# Nanobody variants against L-ectoine synthase

The target is bacterial L-ectoine synthase.

Target sequence: MSVDRIAWSRVEDVPTIELKPGIEYSHRLITQEGQGSSFSFHITSIAAGFEHEARGDGEHESVLYCLHGGSTQTLPDGTVHEFRPGDAVYLPREHEYHHAVGPAGLVMAVSCTPSR

Starting nanobody (numbered sequentially, not by an antibody scheme): QVQLVESGGALVQPGGSLRLSCAASGFTISTYPMVWYRQAPGKEREWVAAISSRRGGTTYEDSVKGRFTISRDDARNTVYLQMNSLKPEDTAVYYCAAFKERRPLPRVVVLTPDHWGQGTQVTVSS

The two are predicted to dock like this:
Amino acid sequence: MSVDRIAWSRVEDVPTIELKPGIEYSHRLITQEGQGSSFSFHITSIAAGFEHEARGDGEHESVLYCLHGGSTQTLPDGTVHEFRPGDAVYLPREHEYHHAVGPAGLVMAVSCTPSR
Amino acid sequence: QVQLVESGGALVQPGGSLRLSCAASGFTISTYPMVWYRQAPGKEREWVAAISSRRGGTTYEDSVKGRFTISRDDARNTVYLQMNSLKPEDTAVYYCAAFKERRPLPRVVVLTPDHWGQGTQVTVSS
Repeated sequence: MSVDRIAWSRVEDVPTIELKPGIEYSHRLITQEGQGSSFSFHITSIAAGFEHEARGDGEHESVLYCLHGGSTQTLPDGTVHEFRPGDAVYLPREHEYHHAVGPAGLVMAVSCTPSR
Repeated sequence: QVQLVESGGALVQPGGSLRLSCAASGFTISTYPMVWYRQAPGKEREWVAAISSRRGGTTYEDSVKGRFTISRDDARNTVYLQMNSLKPEDTAVYYCAAFKERRPLPRVVVLTPDHWGQGTQVTVSS
């Protein structure tokens, strides 16, 4: 049986995961495997101009927090939201939006539960 | 001085193939991620394919995956886009771009365009 304890993680000390080479990268600071936590915390970067349909997996809910750059998120009903440094977005387990990364790219923190 | 020049655009029939080239001068591409974009009439420019500055990494927009192949020849300072099974919806001006690494956080890199080409026209029509 493991004992919960404080753990520190630095972005420069974790490997960079190439989710989409040349486009999207992830830095996994807090994970189930690494810390045994109930939620995870990642830093994700996405290249300028990249667009995709973002969709929930039915399993994880997430919070996104913009650190640098920005994007727009367009809901199925056509509502457009800007995602700028300092903004947070809650994503339920089921969601869908069109994600368009702006000209400065996007760097965001992603926390999700259950942990990945 | 710094230049990216695309070539190889042509009129082709549906199902046909083309190979686009993007030759760089005034800088070396070996340290740059390279991206192909396209812009169809009346539409915004959209990314098509990306190749990392390191060996092996490529990414494709979903509608071209399996049909298009991006490659680079660092010795010839050139990037290519092989386009197979072309469709009318692939009609566009195709641009290449060299992306610059920016480091907003320690060890975190985000890629943004630094240099653009002038474009080459691809038309797919019967």

All structures and effects on binding described here are computed predictions, and none has been measured.

## The CDR loops near target E18, G22 and A48

The edit R to S at position 55, in CDR2, scores above the starting design. The arginine has no stable contact with the target, whereas the serine donates a hydrogen bond to target E18. Binder S52 also gains a hydrogen bond to E18, and binder A50 comes against target G22. A short hydroxyl side chain probably lets CDR2 settle around the carboxylate. This variant becomes the reference, the design on which further edits are made and against which they are judged.

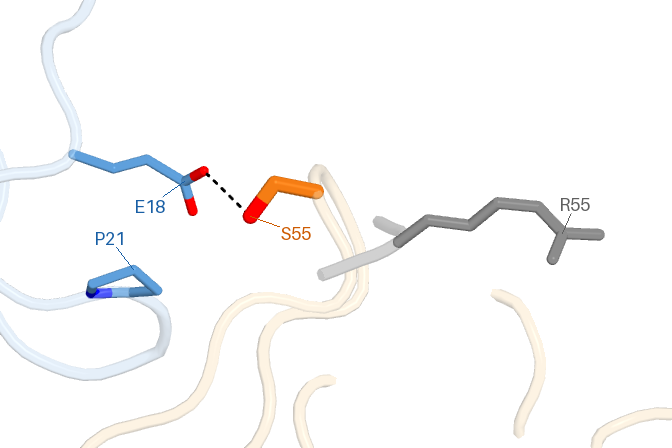
R to S at position 55 beside target E18 and P21, with the old binder laid onto the new pose, the old side chain gray, the new one orange and target residues blue. In every panel, a dashed line is a polar contact in that particular model; the discussion ignores those that don't recur across predictions.

Changing P to A at position 33, in CDR1, gives a variant that scores far below the reference. The proline makes no lasting target contact, and the alanine variant cannot be placed on the target with confidence, so contacts do not explain the drop. Proline may help shape the loop in this particular sequence background, and it stays in the reference.

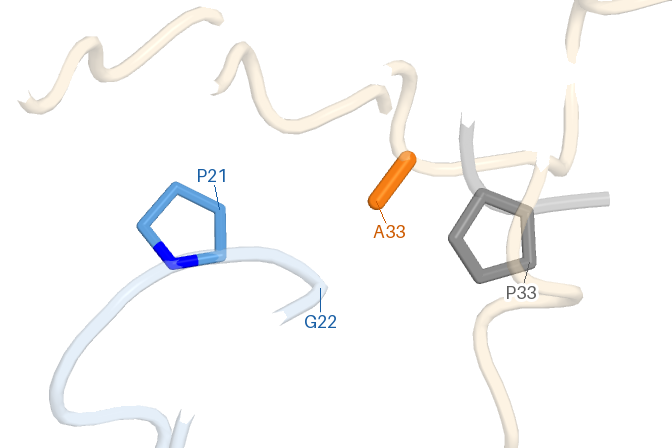
P to A at position 33, with target P21 and G22.

The variant with F to T at position 99, in CDR3, is inferior by the score. The phenyl ring lies against target A47 and A48, but threonine finds no consistent partner. Contacts between binder A50 and target G22 and between binder L105 and target L67 also disappear. Threonine is probably too short to cover the two alanines, and the edit is dropped.

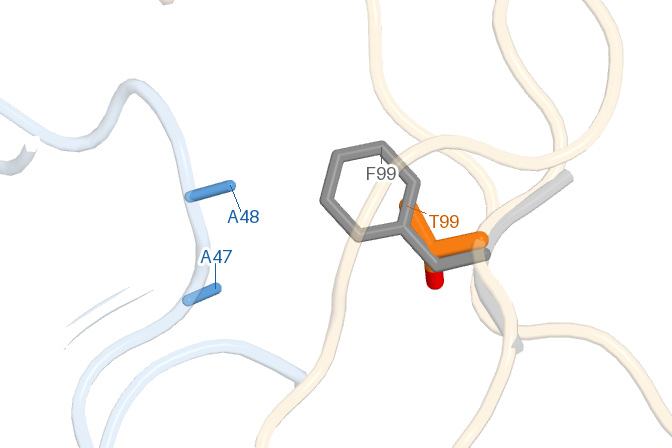
F to T at position 99, beside target A47 and A48.

Further along CDR3, T to V at position 112 is superior by the score. Both residues rest against target A48 and A104. Valine has nearly the shape of threonine, with a methyl group in place of the hydroxyl, which plausibly suits these nonpolar neighbours. A close approach of two negative charges, binder E44 and target E51, is also relieved, although the preceding variant shares that change without a net benefit. V112 is carried forward.

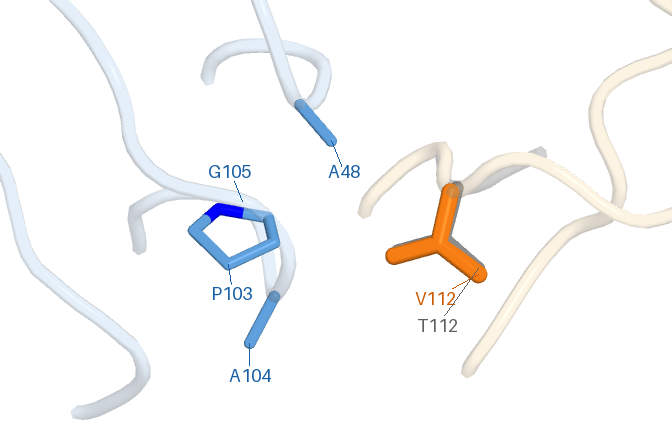
T to V at position 112, with target A48, P103, A104 and G105.

With S to G at position 55, the design scores below the reference. Glycine has no hydroxyl to offer target E18, and the hydrogen bond from binder S52 to that glutamate goes as well. The advantage of serine over arginine therefore seems to involve hydrogen bonding as well as any relief of bulk. S55 is retained.

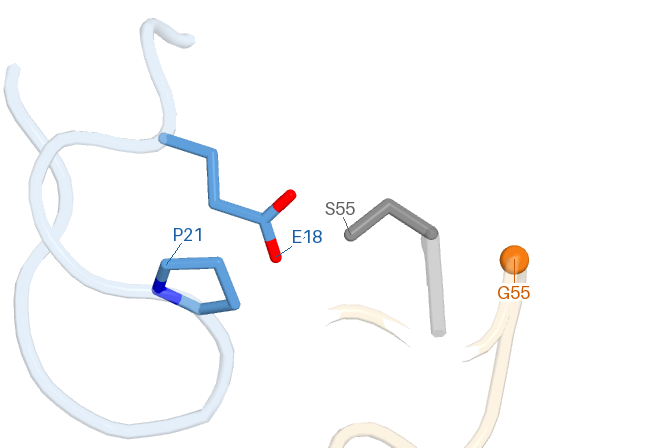
S to G at position 55, near target E18 and P21.

Replacing valine, V to Y at position 112, is inferior by the score. Tyrosine keeps the contacts with target A48 and A104 and adds hydrogen bonds to target H68 and the A104 backbone. However, framework residue Y37 of the binder loses its hydrogen bond to the target A48 backbone, and binder V110 parts from target S45. Accommodating the large ring appears to cost more than its new bonds return, so the reference keeps valine.

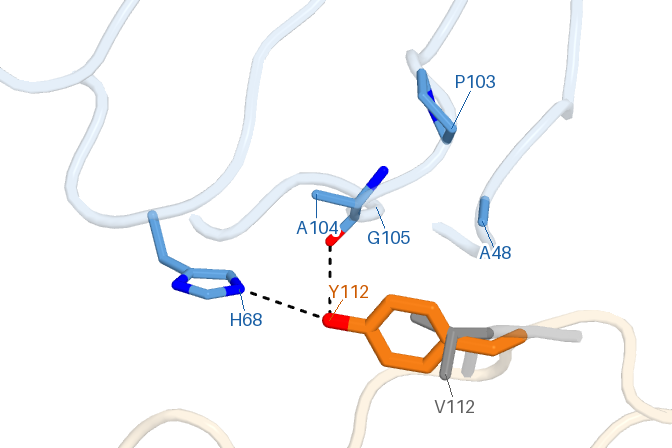
V to Y at position 112, among target A48, H68, P103, A104 and G105.

## The middle of CDR3 and the flanks of CDR2

The edit P to T at position 104, in CDR3, scores far below the reference. Proline sits against target H68, while threonine holds no stable contact in this variant. Binder V108 loses target H27 and binder V110 loses target S45, although binder R54 gains target Y25. Losses several residues from the edit suggest that, in this background, the substitution changes how CDR3 lies on the target. It is not carried forward.

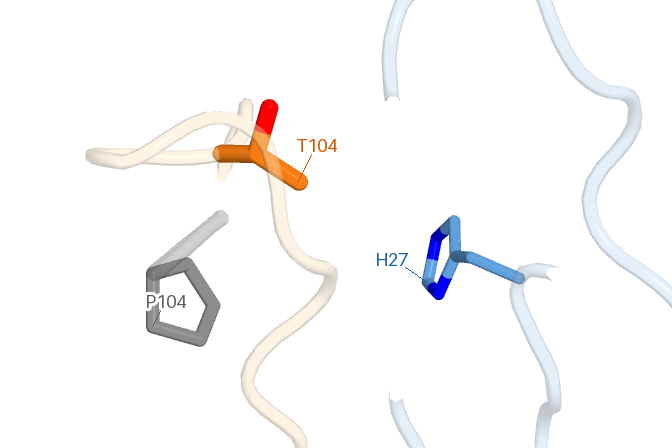
P to T at position 104, with target H27 and the old binder laid onto the new pose.

In CDR2, T to F at position 59 gives a variant that is inferior by the score. Threonine touches target K20 and I23 and forms a hydrogen bond with the backbone of target P21. Phenylalanine keeps the first two contacts and reaches target F50, but cannot make that bond. The added nonpolar contact apparently fails to compensate, and T59 stays.

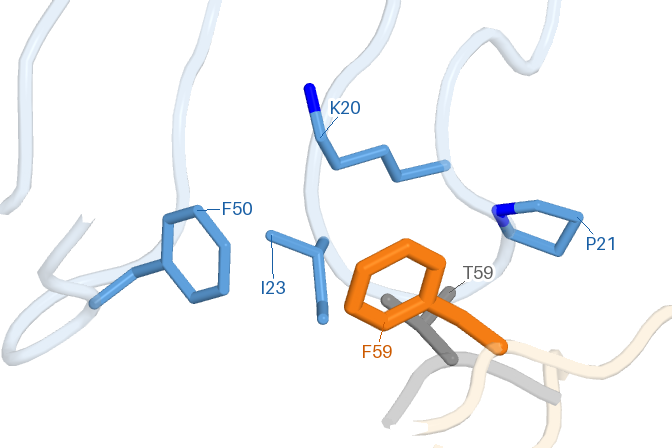
T to F at position 59, with target K20, P21, I23 and F50.

Two edits together, S to I at position 52 and P to I at position 104, score far below the reference. Binder S52 bonds to target E18 and lies against P21, whereas isoleucine only grazes P21. Binder S55 also loses its bond to E18, and binder A50 and T59 lose target I23 and K20, respectively. In CDR3, I104 retains target H68 and adds target V107. The losses cluster in CDR2, which casts suspicion on I52, but neither edit is tested alone. Both are discarded.

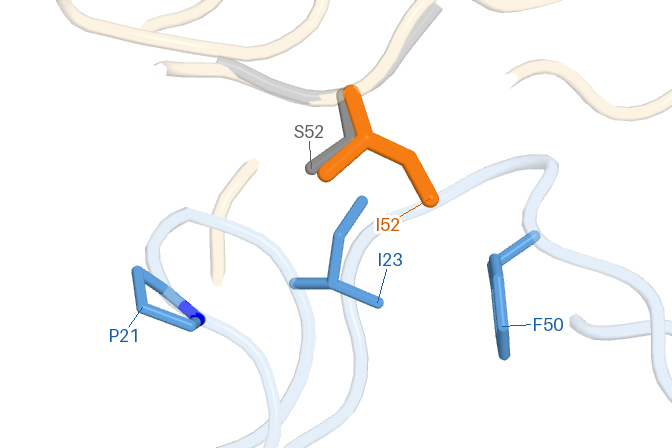
S to I at position 52, with target P21, I23 and F50 and the old binder laid onto the new pose.

The variant carrying R to G at position 107, in CDR3, scores above the reference. The arginine lies along target E12 and bonds to its backbone, while glycine only brushes target E12, T16 and H27. These lighter contacts do not account for the gain. Glycine may permit a more relaxed turn, or spare the loop the cost of ordering a long, charged side chain. G107 enters the reference.

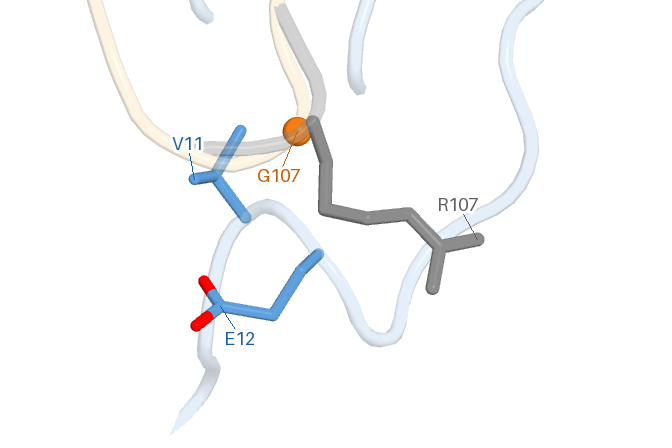
R to G at binder position 107, near target V11 and E12.

Next to that glycine, P to H at position 106 is far inferior by the score. Proline is in only marginal contact with target V11 and E12, and the histidine residue forms a main-chain hydrogen bond with the E12 backbone. Other contacts appear, including a bond from the binder V109 backbone to target H27, but binder P104 leaves target H68 and binder V110 leaves target S45 and G105. The rigid proline, which is kept, may serve mainly to position its neighbours.

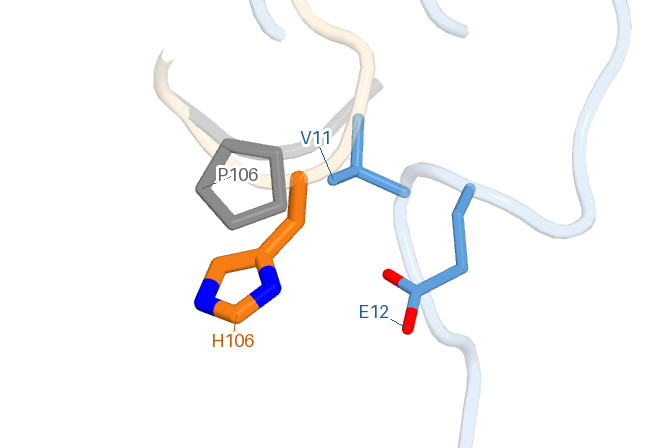
P to H at position 106, beside target V11 and E12.

## CDR1 and CDR2 around target P21 and G22

Made again on the current reference, P to A at position 33 is superior by the score. Proline still has no lasting target contact, and alanine only just reaches target G22, which explains little. The same edit scores far below its reference before V112 and G107 are present, so its effect seems to depend on the rest of the binder, though the uncertain placement of that earlier variant limits the comparison. A33 is adopted.

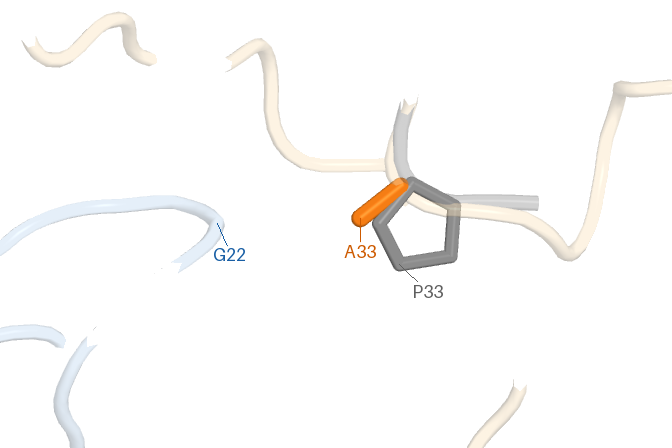
P to A at position 33, with target G22.

A larger residue at the same site, A to H at position 33, scores below the reference. Histidine makes fuller contact with target G22, and hydrogen bonds form from binder Y37 to the target A48 backbone and from binder S52 to target Y25. Meanwhile, binder P104 loses target H68, and binder V108 loses target V11 and H27. Bulk in CDR1 may shift the binder at the expense of CDR3. Alanine remains.

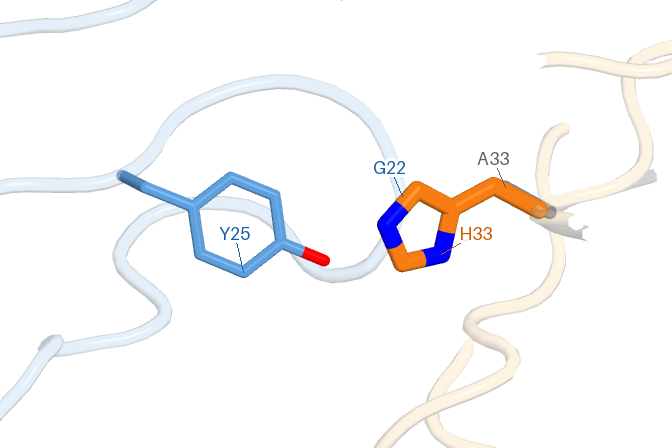
A to H at position 33, near target G22 and Y25.

The CDR2 edit G to R at position 57 is inferior by the score. Glycine skims target P21, whereas arginine rests against it and forms a salt bridge with target E18. Binder W47 also gains target I23, so the contacts leave the decline unexplained. The turn may need the backbone freedom of glycine, or E18 may gain little from another partner beside the two serines. The reference keeps G57.

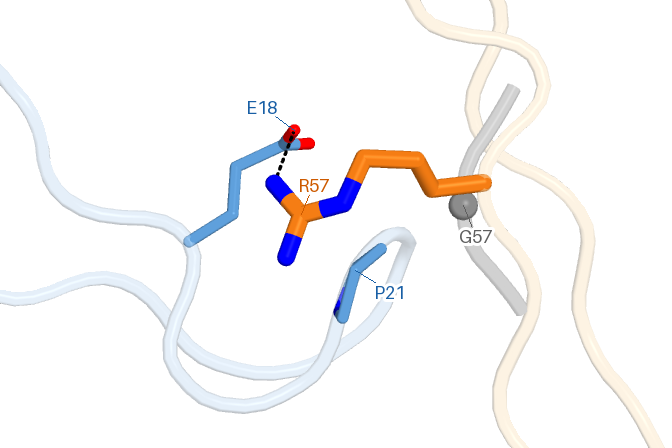
G to R at position 57, with target E18 and P21.

With T to Y at position 59, the variant scores about level with the reference. Like phenylalanine, tyrosine contacts target K20, I23 and F50 and gives up the bond to the P21 backbone. Binder W47 gains contacts with target I23 and G49 and moves its hydrogen bond from the backbone of target E51 to that of G49, while binder A50 loses target G22. These changes may roughly cancel. Because the two aromatic residues are tested on different references, their different outcomes cannot be assigned to the tyrosine hydroxyl. T59 is retained.

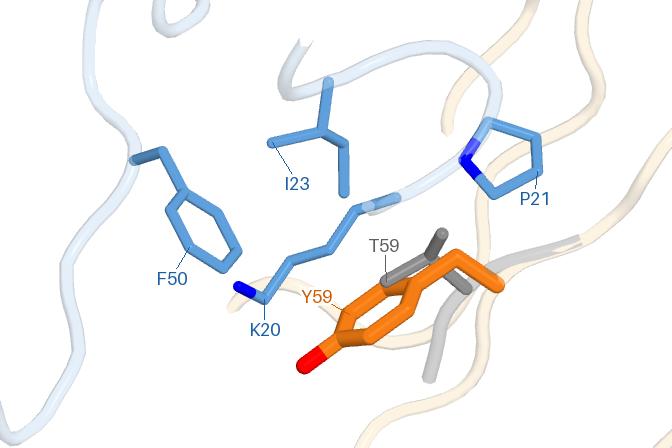
T to Y at position 59, among target K20, P21, I23 and F50.

## CDR3 along the target strands

Combining G to T at position 107 with V to Y at position 109 yields a variant that scores far below the reference. Threonine loses the glancing contacts of glycine with target V11, E12, T16 and H27. Tyrosine preserves the backbone hydrogen bond to target S45, adds contacts with target V11, H27 and V107, and bonds to the V11 backbone. Yet binder V108 loses target V11, and binder P104 loses target H68. The ring may displace its neighbours, or threonine may strain the turn; the two effects cannot be separated. Neither edit is kept.

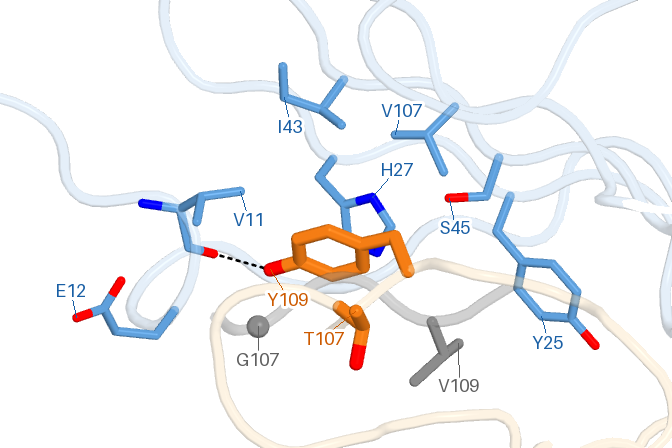
V to Y at position 109 and G to T at position 107, with target V11, E12, Y25, H27, I43, S45 and V107.

The pair F to Y at position 99 and P to T at position 104 scores above the reference. Tyrosine preserves the ring contacts with target A47 and A48 and adds a hydrogen bond to the A48 backbone. Threonine touches target H68, as proline does, and also target V107, which binder V108 gives up. Binder R54 and E101 both engage target Y25, the latter by a hydrogen bond, and a close approach between binder E44 and target E51 disappears. T104 alone is far inferior on an earlier reference, so Y99 or the intervening edits may help accommodate it. Neither edit can take sole credit, and both are carried forward.

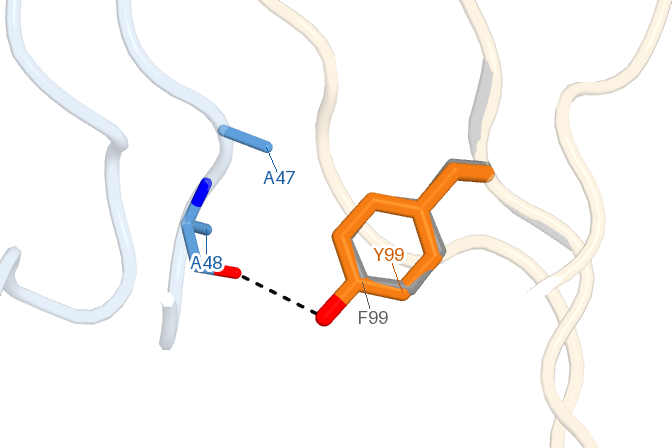
F to Y at position 99, beside target A47 and A48.

## The whole interface

This last variant is the best overall. It scores far above the starting design, its interface is predicted with confidence, and it differs from the start by carrying A33, S55, Y99, T104, G107 and V112.

Final nanobody: QVQLVESGGALVQPGGSLRLSCAASGFTISTYAMVWYRQAPGKEREWVAAISSRSGGTTYEDSVKGRFTISRDDARNTVYLQMNSLKPEDTAVYYCAAYKERRTLPGVVVLVPDHWGQGTQVTVSS

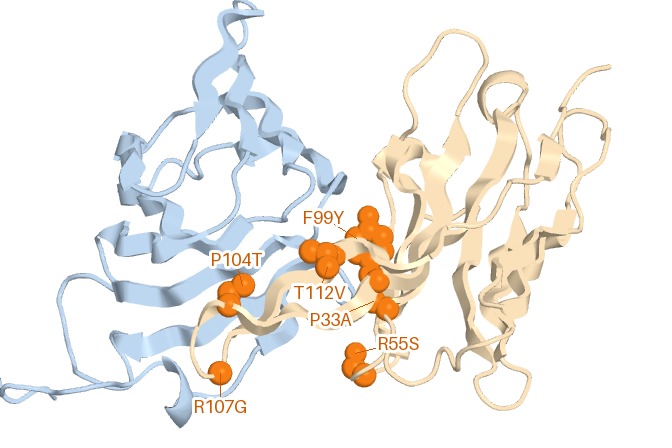
The whole final complex, with the target pale blue, the binder pale orange and side chains that differ from the start as orange spheres.

The predictions favor a binder that engages this target mainly through CDR2 and CDR3. In CDR2, small hydroxyl side chains at positions 52 and 55 share target E18, A50 lies against target G22 and I23, and T59 combines side-chain contact with a hydrogen bond to the target P21 backbone. Tyrosine is tolerated at position 59 without a gain. Framework W47 covers target F50.

In CDR3, the predictions favor aliphatic side chains at positions 108 to 111. This stretch spans target V11, Y25, H27, I43, A47 and V107, and its backbone bonds to target S45 and A48. An aromatic ring suits position 99, and valine is preferred to threonine or tyrosine at 112. Proline at 106 and glycine at 57 and 107 are favored, probably for loop shape, whereas alanine at 33 and threonine at 104 are favored only in the later sequence backgrounds.

The changes to avoid, by these predictions, are those that remove the serine bonds to target E18, take the ring from position 99, or add bulk that draws binder positions 104, 108 and 110 away from their partners. Extra local contacts tend not to compensate when they come with losses along CDR3.